Mutating a nanobody against the phenylalanine--tRNA ligase alpha subunit

The surface covered by this nanobody consisted of short strands, their neighbouring loops and the edge of a helix on the alpha subunit of Methanobrevibacter phenylalanine--tRNA ligase. It mixed exposed hydrophobic side chains with acidic and basic ones. All structures and binding outcomes described here were computed, and none came from an assay.

Target sequence, possibly one domain of the subunit: MDDETLDFVRRSSYRQNVLKALEDNVLMPKEIAERSDIKTNHVSKVLSELKSKDLIEVLDDSVRKGRLYRLTDKGEEIVNKL

Starting nanobody: QVQLQESGGGLVQPGGSLRLSCAASGSTSSDNLMGWYRQTPGNQRELVATILGGTIIDYADSLKGRFTISRENAENTVYLQMNSLKPEDTAIYYCKYIDAARRHRLKEYWGQGTQVTVSS

Folding the sequences together gives this model.
Amino acid sequence: MDDETLDFVRRSSYRQNVLKALEDNVLMPKEIAERSDIKTNHVSKVLSELKSKDLIEVLDDSVRKGRLYRLTDKGEEIVNKL
Amino acid sequence: QVQLQESGGGLVQPGGSLRLSCAASGSTSSDNLMGWYRQTPGNQRELVATILGGTIIDYADSLKGRFTISRENAENTVYLQMNSLKPEDTAIYYCKYIDAARRHRLKEYWGQGTQVTVSS
Repeated sequence: MDDETLDFVRRSSYRQNVLKALEDNVLMPKEIAERSDIKTNHVSKVLSELKSKDLIEVLDDSVRKGRLYRLTDKGEEIVNKL
Repeated sequence: QVQLQESGGGLVQPGGSLRLSCAASGSTSSDNLMGWYRQTPGNQRELVATILGGTIIDYADSLKGRFTISRENAENTVYLQMNSLKPEDTAIYYCKYIDAARRHRLKEYWGQGTQVTVSS
């Protein structure tokens, strides 16, 4: 478990809300934005940040519209500590 | 291990219809993403449609209105209804299955394909 990654998440309510929205869910960016109460133009940046930390992953990289995201095992561990 | 069996391909005249089926068997899960892709010689496989559970996720824009992906509830079989077929729809159609169950490693499976030929 990486304390630096947990800190990274805890510093941003957006990051926390996106991860919580994906708890037990597979969602598209629009659905994530709605459930996280984040504007659509902000959610893309948050998703990129979380993906770079291996906290979320895309189910099918070949899909260009309506990409589906889920938590990785690491992401689930982080969410459980929030 | 998941096995995919496509069926329903064949030869059809322009303007006709076909219904493709893809049955998944083996170590399947209820949390799966399934879809249809097609490929012509010398080209990459292109997306036709994908579905997660009962929710349609994506279609190739040029195929909307002519092709419809569907599945029956709780079944590991997806269908592609293809209407108003054109010669350019001639391709091998492949089924794709992605196990998206929680805590399972993402793994994709492909069928062997079914030929669709639309000729006048």

Residues are numbered sequentially along each chain, without an antibody numbering scheme. Every mutation was made in the nanobody, and each trial was compared with the parent sequence, meaning the best design up to that point.

The first trial was Ile98Pro, in CDR3, where isoleucine rested against target Asp60. The mutation was predicted to make the binder far less potent than the parent sequence. No reliable bound arrangement emerged. Proline lacks an amide hydrogen and restricts the backbone, so it may have distorted the loop.

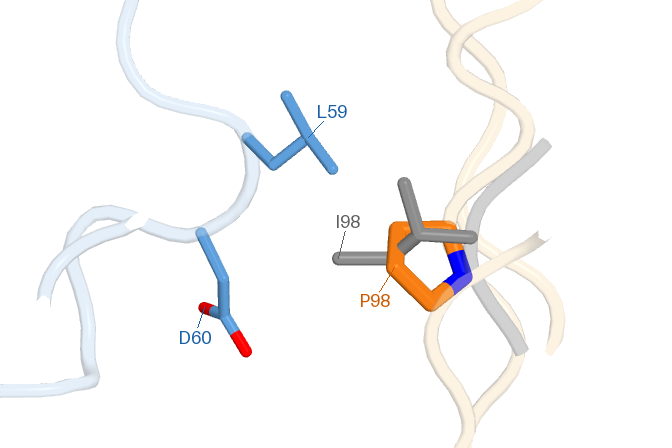
Ile98Pro, overlaid on the parent's pose near target Leu59 and Asp60, with the old side chain gray, the new one orange and target residues blue. Here and below, any dashes link polar atoms that lie close in one sampled model; the text follows the consensus of the predictions, so the two can differ.

Arg103Leu replaced a CDR3 arginine that lay against the target's helical Glu76 and formed a salt bridge with it. The computed result was that binding deteriorated. The variant could not be placed on the target with confidence, plausibly because leucine offers the carboxylate neither charge nor hydrogen bonds.

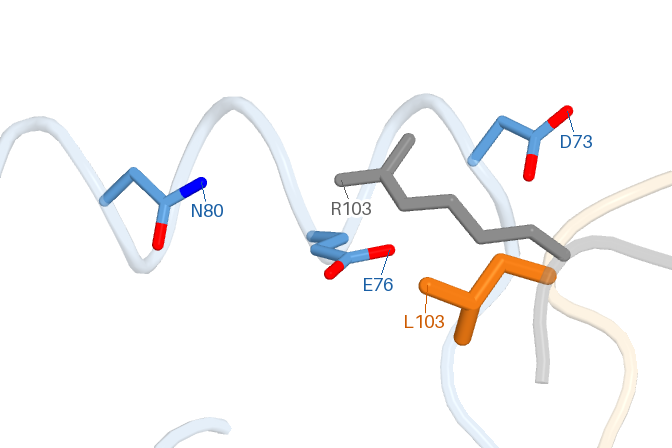
Arg103Leu beside target Asp73, Glu76 and Asn80.

Asp58Ile altered a CDR2 residue that touched target Val63 and Lys65. This variant was modelled as about as effective a binder as the parent sequence, which was retained. Isoleucine met target Met28, Gly66 and Leu68 instead, while the binder's Ile57 lost contact with that leucine. The gains and losses may have cancelled.

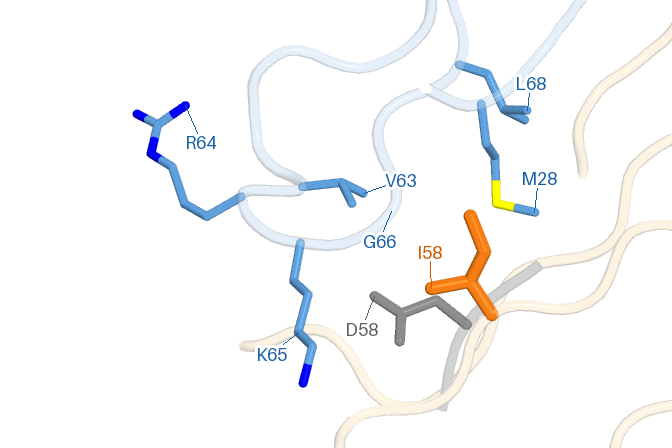
Asp58Ile among target Met28, Val63, Lys65, Gly66 and Leu68.

Arg103Asp reversed the charge of the arginine paired with target Glu76. It was expected to render the binder less potent, and its position on the target was uncertain. Since neutral and acidic replacements fared similarly, loss of the arginine's interaction was a simpler explanation than repulsion.

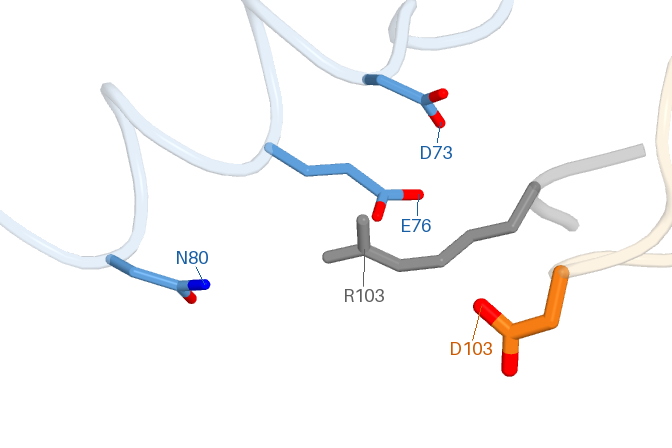
Arg103Asp beside target Asp73, Glu76 and Asn80.

Arg102Asp made the same reversal one residue earlier, where arginine formed salt bridges with both Asp24 and Glu76 of the target. Predicted binding deteriorated sharply, and no convincing complex was obtained. A carboxylate placed between two acidic residues would probably exchange attraction for repulsion.

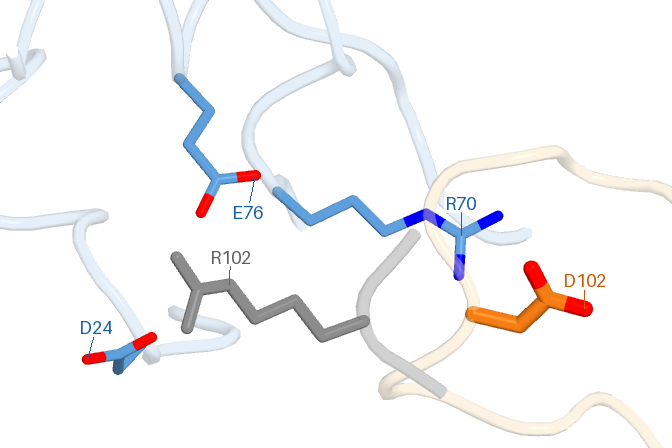
Arg102Asp with target Asp24, Arg70 and Glu76.

The next trial combined Thr50Tyr, Leu52Tyr and Asp58Ile in CDR2. Thr50 had only grazed target Val63, Leu52 had lain against target Val26 and Leu68, and Asp58 against target Val63 and Lys65. The variant was a stronger predicted binder and became the parent sequence.

Tyr50 hydrogen-bonded to the backbone of target Gly66 and leaned on target Leu68. Tyr52 kept the leucine's partners and added target Leu59, while Ile58 met target Met28 and Gly66. The binder's Leu47 and Ile56 also gained contacts, although Tyr37, Ile57 and Ala100 each lost one. The larger side chains probably covered the hydrophobic surface more fully. Asp58Ile alone had made little difference, but neither tyrosine could be credited separately.

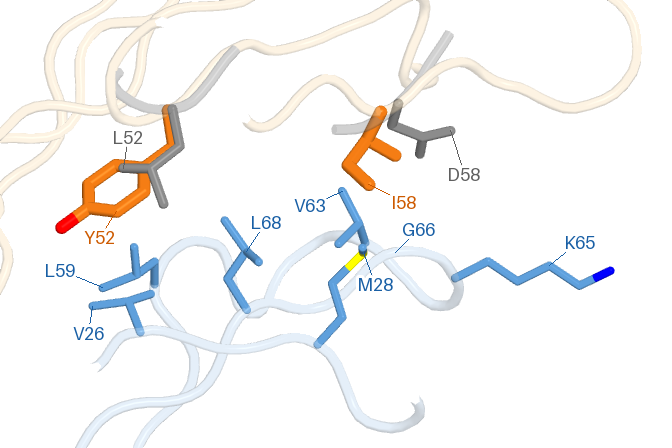
Leu52Tyr and Asp58Ile with target Val26, Met28, Leu59, Gly66 and Leu68.

Tyr50Arg exchanged the ring that contacted target Gly66 and Leu68 for a flexible, charged chain. The mutation was predicted to lower binding potency. Arginine preserved both the hydrogen bond and the packing, so the contacts did not explain the decline. A rigid, neutral ring may simply suit this site better.

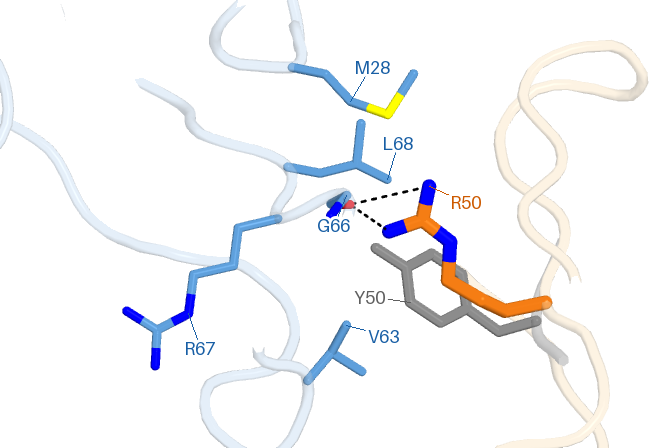
Tyr50Arg near target Val63, Gly66, Arg67 and Leu68.

Tyr50Thr, Ile58Asn and Ala100Val were tried together. Tyr50 had engaged target Gly66 and Leu68, Ile58 had touched target Met28 and Gly66, and Ala100 had made a backbone hydrogen bond to target Arg70. In the model, binding deteriorated greatly. Thr50 scarcely reached the target, Asn58 hydrogen-bonded to the backbone of target Lys65, and Val100 kept its bond while adding contact with target Leu59. The salt bridge from binder Asp61 to target Lys65 disappeared. Lost CDR2 packing was a plausible cause, though the mutations could not be separated.

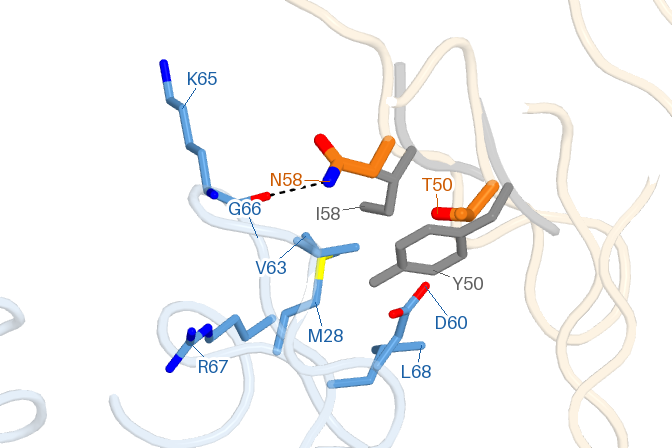
Ile58Asn and Tyr50Thr near target Met28, Lys65, Gly66 and Leu68.

Tyr50Trp, Tyr52Arg and Ile58Leu changed the CDR2 residues that together covered target Val26, Met28, Leu59, Gly66 and Leu68. This variant was computed to be a much weaker binder, with no dependable placement on the target. Extra bulk at position 50 or a charge among hydrophobic residues at position 52 could have contributed.

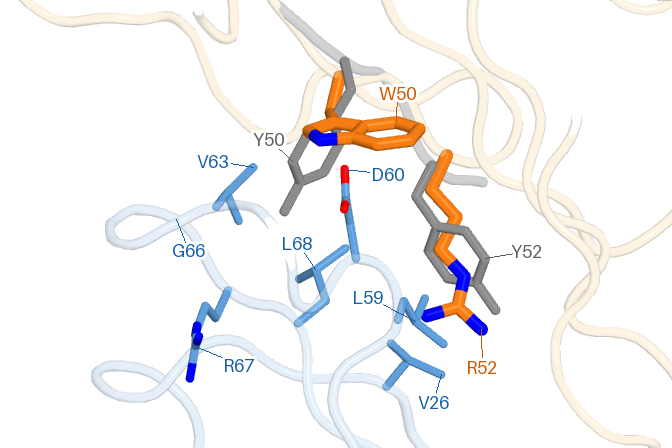
Tyr52Arg and Tyr50Trp, overlaid on the parent's pose near target Val26, Leu59, Gly66 and Leu68.

Another trial joined Ile56Tyr, Lys96Leu and Leu106Trp. Ile56 had touched target Leu68, Lys96 had formed a salt bridge with target Asp60 and a hydrogen bond with target Ser62, and Leu106 had rested on target Glu57, Leu59 and Arg70. The combination was expected to render the binder far less potent. Its binding mode was unresolved, so the loss of the charged partner and the two added rings all remained possible causes.

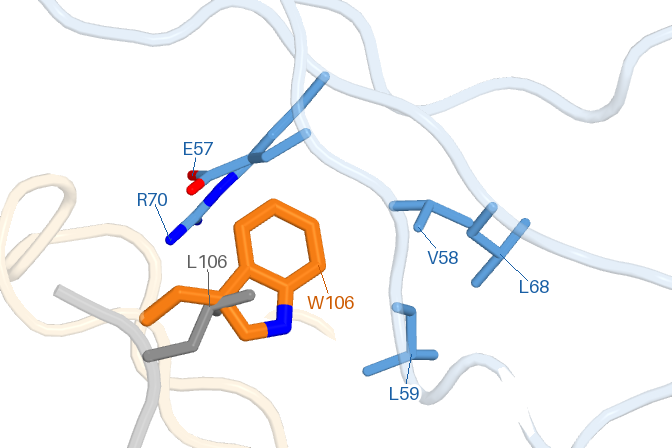
Leu106Trp with target Glu57, Val58, Leu59, Leu68 and Arg70.

Tyr52Trp, Ile98Tyr and Leu106Met came next. Tyr52 had covered target Val26, Leu59 and Leu68, Ile98 had abutted target Asp60, and Leu106 had touched target Glu57, Leu59 and Arg70. Predicted binding fell steeply, and the model settled on no trustworthy complex. Larger or longer side chains may have crowded the surface around target Leu59 and Asp60.

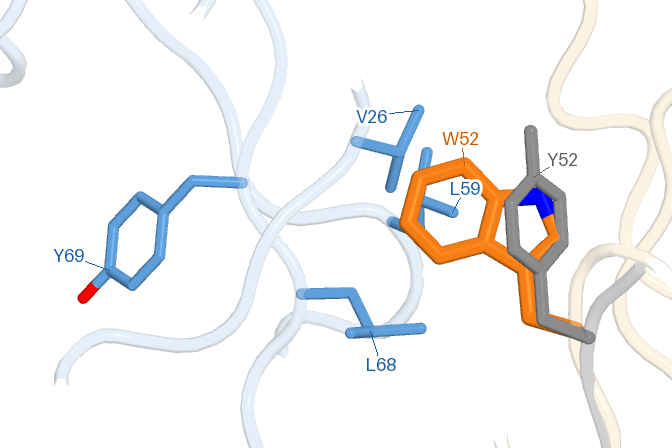
Tyr52Trp, overlaid on the parent's pose near target Val26, Leu59, Leu68 and Tyr69.

Tyr50Thr, Ile56Thr and Ile58Asp put small polar residues where the parent contacted target Gly66, Leu68 and Met28. The variant was a weaker binder in the prediction. Thr56 still touched target Leu68, but Thr50 made no lasting contact and Asp58 only brushed target Lys65 and Gly66. Binder Leu47 also left target Val63. Tyr52 was still present, which suggested that it could not sustain the earlier gain without its neighbours.

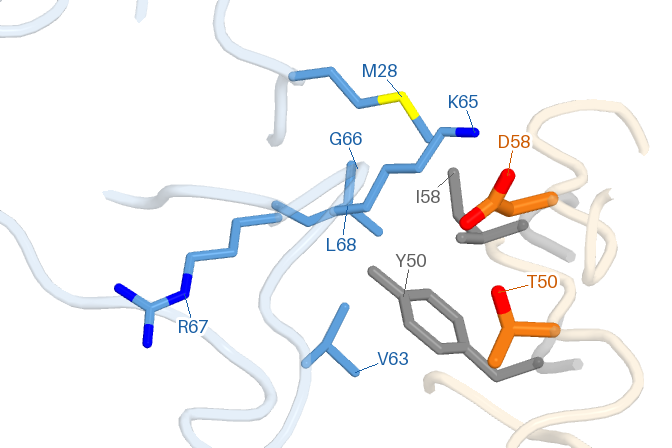
Ile58Asp and Tyr50Thr near target Met28, Val63, Lys65, Gly66 and Leu68.

Leu106Trp was then tried alone, replacing the CDR3 leucine that lay on target Glu57, Leu59 and Arg70. It was predicted to make the binder less potent. Tryptophan held no consistent contact with the target, and binder Tyr52 lost target Leu68. The indole apparently could not occupy the leucine's place.

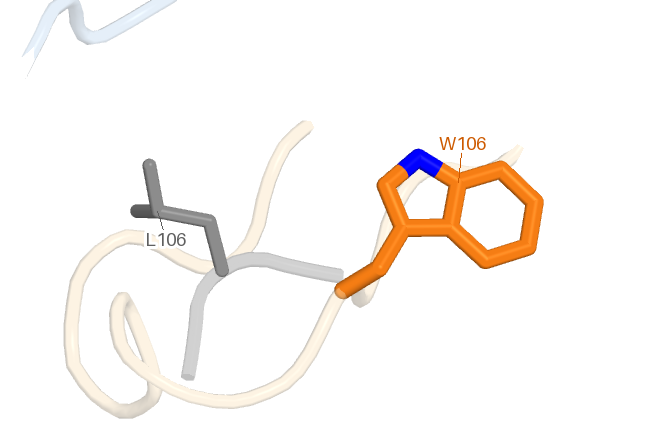
Leu106Trp, with the parent overlaid on the variant's pose and no target residue close enough to be drawn.

His104Gly removed a CDR3 side chain that, in the current parent, only skimmed target Arg70. The computed result was that binding improved, and this variant became the parent sequence. Gly104 made a backbone hydrogen bond to target Glu57, and binder Arg103 gained packing against target Thr72. Glycine's small size and conformational freedom probably let the loop settle closer.

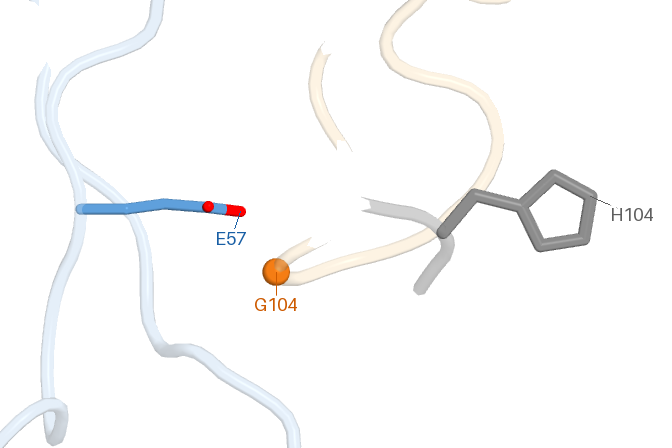
His104Gly beside target Glu57, with the parent overlaid on the variant's pose.

Leu106Pro changed the leucine that now contacted target Glu57 and Leu59. The variant was modelled as a weaker binder than the parent sequence. Proline kept only the contact with target Leu59. Binder Asp31 also lost a salt bridge to target Arg70, and binder Arg103 left target Thr72, suggesting that the constrained backbone had shifted the loop.

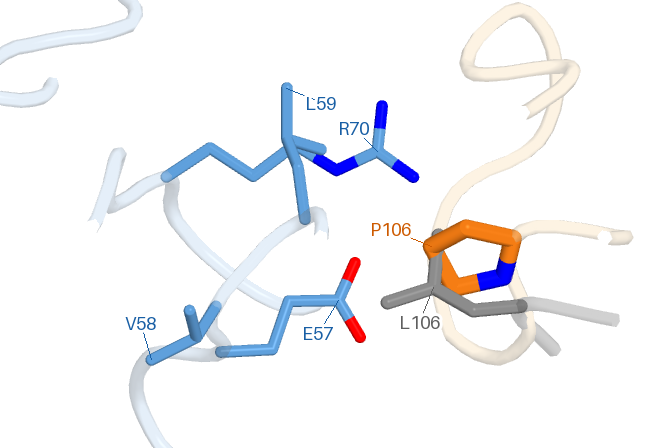
Leu106Pro with target Glu57, Val58, Leu59 and Arg70.

Leu106Phe placed an aromatic ring at the same site over target Glu57 and Leu59. It was expected to render the binder much less potent. Phenylalanine touched both residues, so the contacts gave no explanation for so large a drop. Together with the tryptophan and proline variants, it suggested that leucine's shape mattered more than hydrophobicity alone.

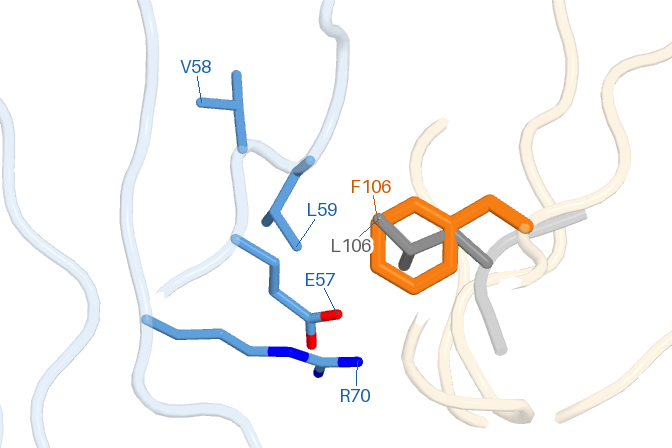
Leu106Phe with target Glu57, Val58, Leu59 and Arg70.

Tyr52His substituted a smaller, more polar ring for the one spanning target Val26, Leu59 and Leu68. Binding was predicted to deteriorate. Histidine retained the first two contacts but lost the third, while binder Tyr37 and Tyr50 picked up target Val63. Tyrosine's longer reach probably helped it span this hydrophobic cluster.

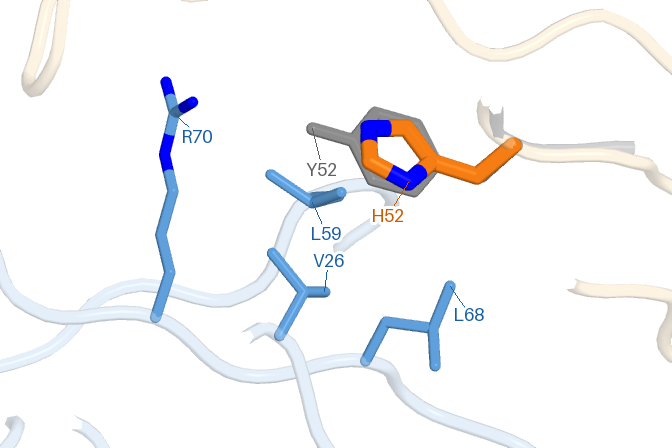
Tyr52His with target Val26, Leu59, Leu68 and Arg70.

Leu33Phe, Tyr52Pro and Arg103Lys involved all three CDRs. Leu33 had lightly touched target Leu59 and Asp60, Tyr52 had covered target Val26, Leu59 and Leu68, and Arg103 had engaged target Thr72 and Glu76. The variant was a far weaker predicted binder and could not be positioned reliably. Losing the tyrosine ring was one likely contributor, but the trial did not show whether lysine alone could replace arginine.

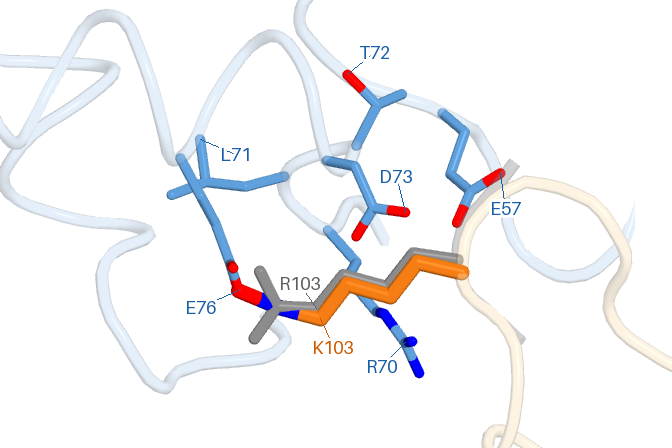
Arg103Lys near target Arg70, Thr72, Asp73 and Glu76.

The best design overall carried Thr50Tyr, Leu52Tyr, Asp58Ile and His104Gly. It was predicted to bind far better than the starting nanobody, although its interface was modelled with only moderate confidence.

Final nanobody: QVQLQESGGGLVQPGGSLRLSCAASGSTSSDNLMGWYRQTPGNQRELVAYIYGGTIIIYADSLKGRFTISRENAENTVYLQMNSLKPEDTAIYYCKYIDAARRGRLKEYWGQGTQVTVSS

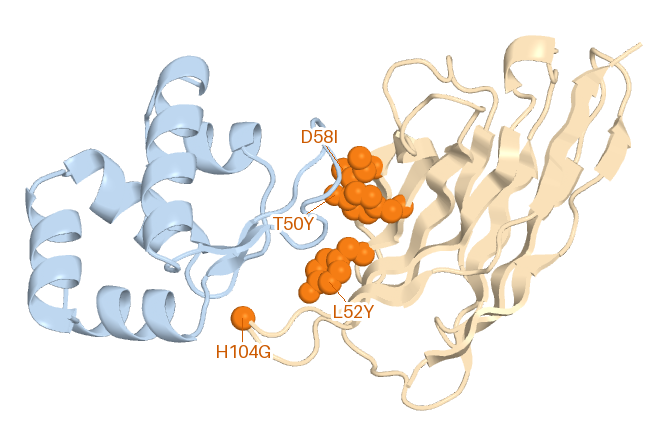
The final complex, with the target pale blue, the binder pale orange and side chains that differ from the start shown as orange spheres.

The predictions favored a binder that covered the target's Val26, Met28, Leu59 and Leu68 with well-fitted, uncharged side chains. In CDR2 this meant Tyr50, which also bonded to the backbone of target Gly66, and Tyr52, accompanied by isoleucines at 56 and 58. In CDR3 they favored leucine at 106, against target Glu57 and Leu59, and glycine at 104, whose backbone could reach that glutamate.

Around this core, the modelled interface paired opposite charges: binder Arg103 with target Glu76, binder Lys96 with target Asp60, binder Asp61 with target Lys65, and binder Asp31 with target Arg70. Of these binder residues, only Arg103 was mutated on its own. The predictions argued against acidic residues at 102 or 103, leucine at 103, proline at 98 or 106, aromatic rings at 106, and trading the tyrosines for arginine at 50 or histidine at 52.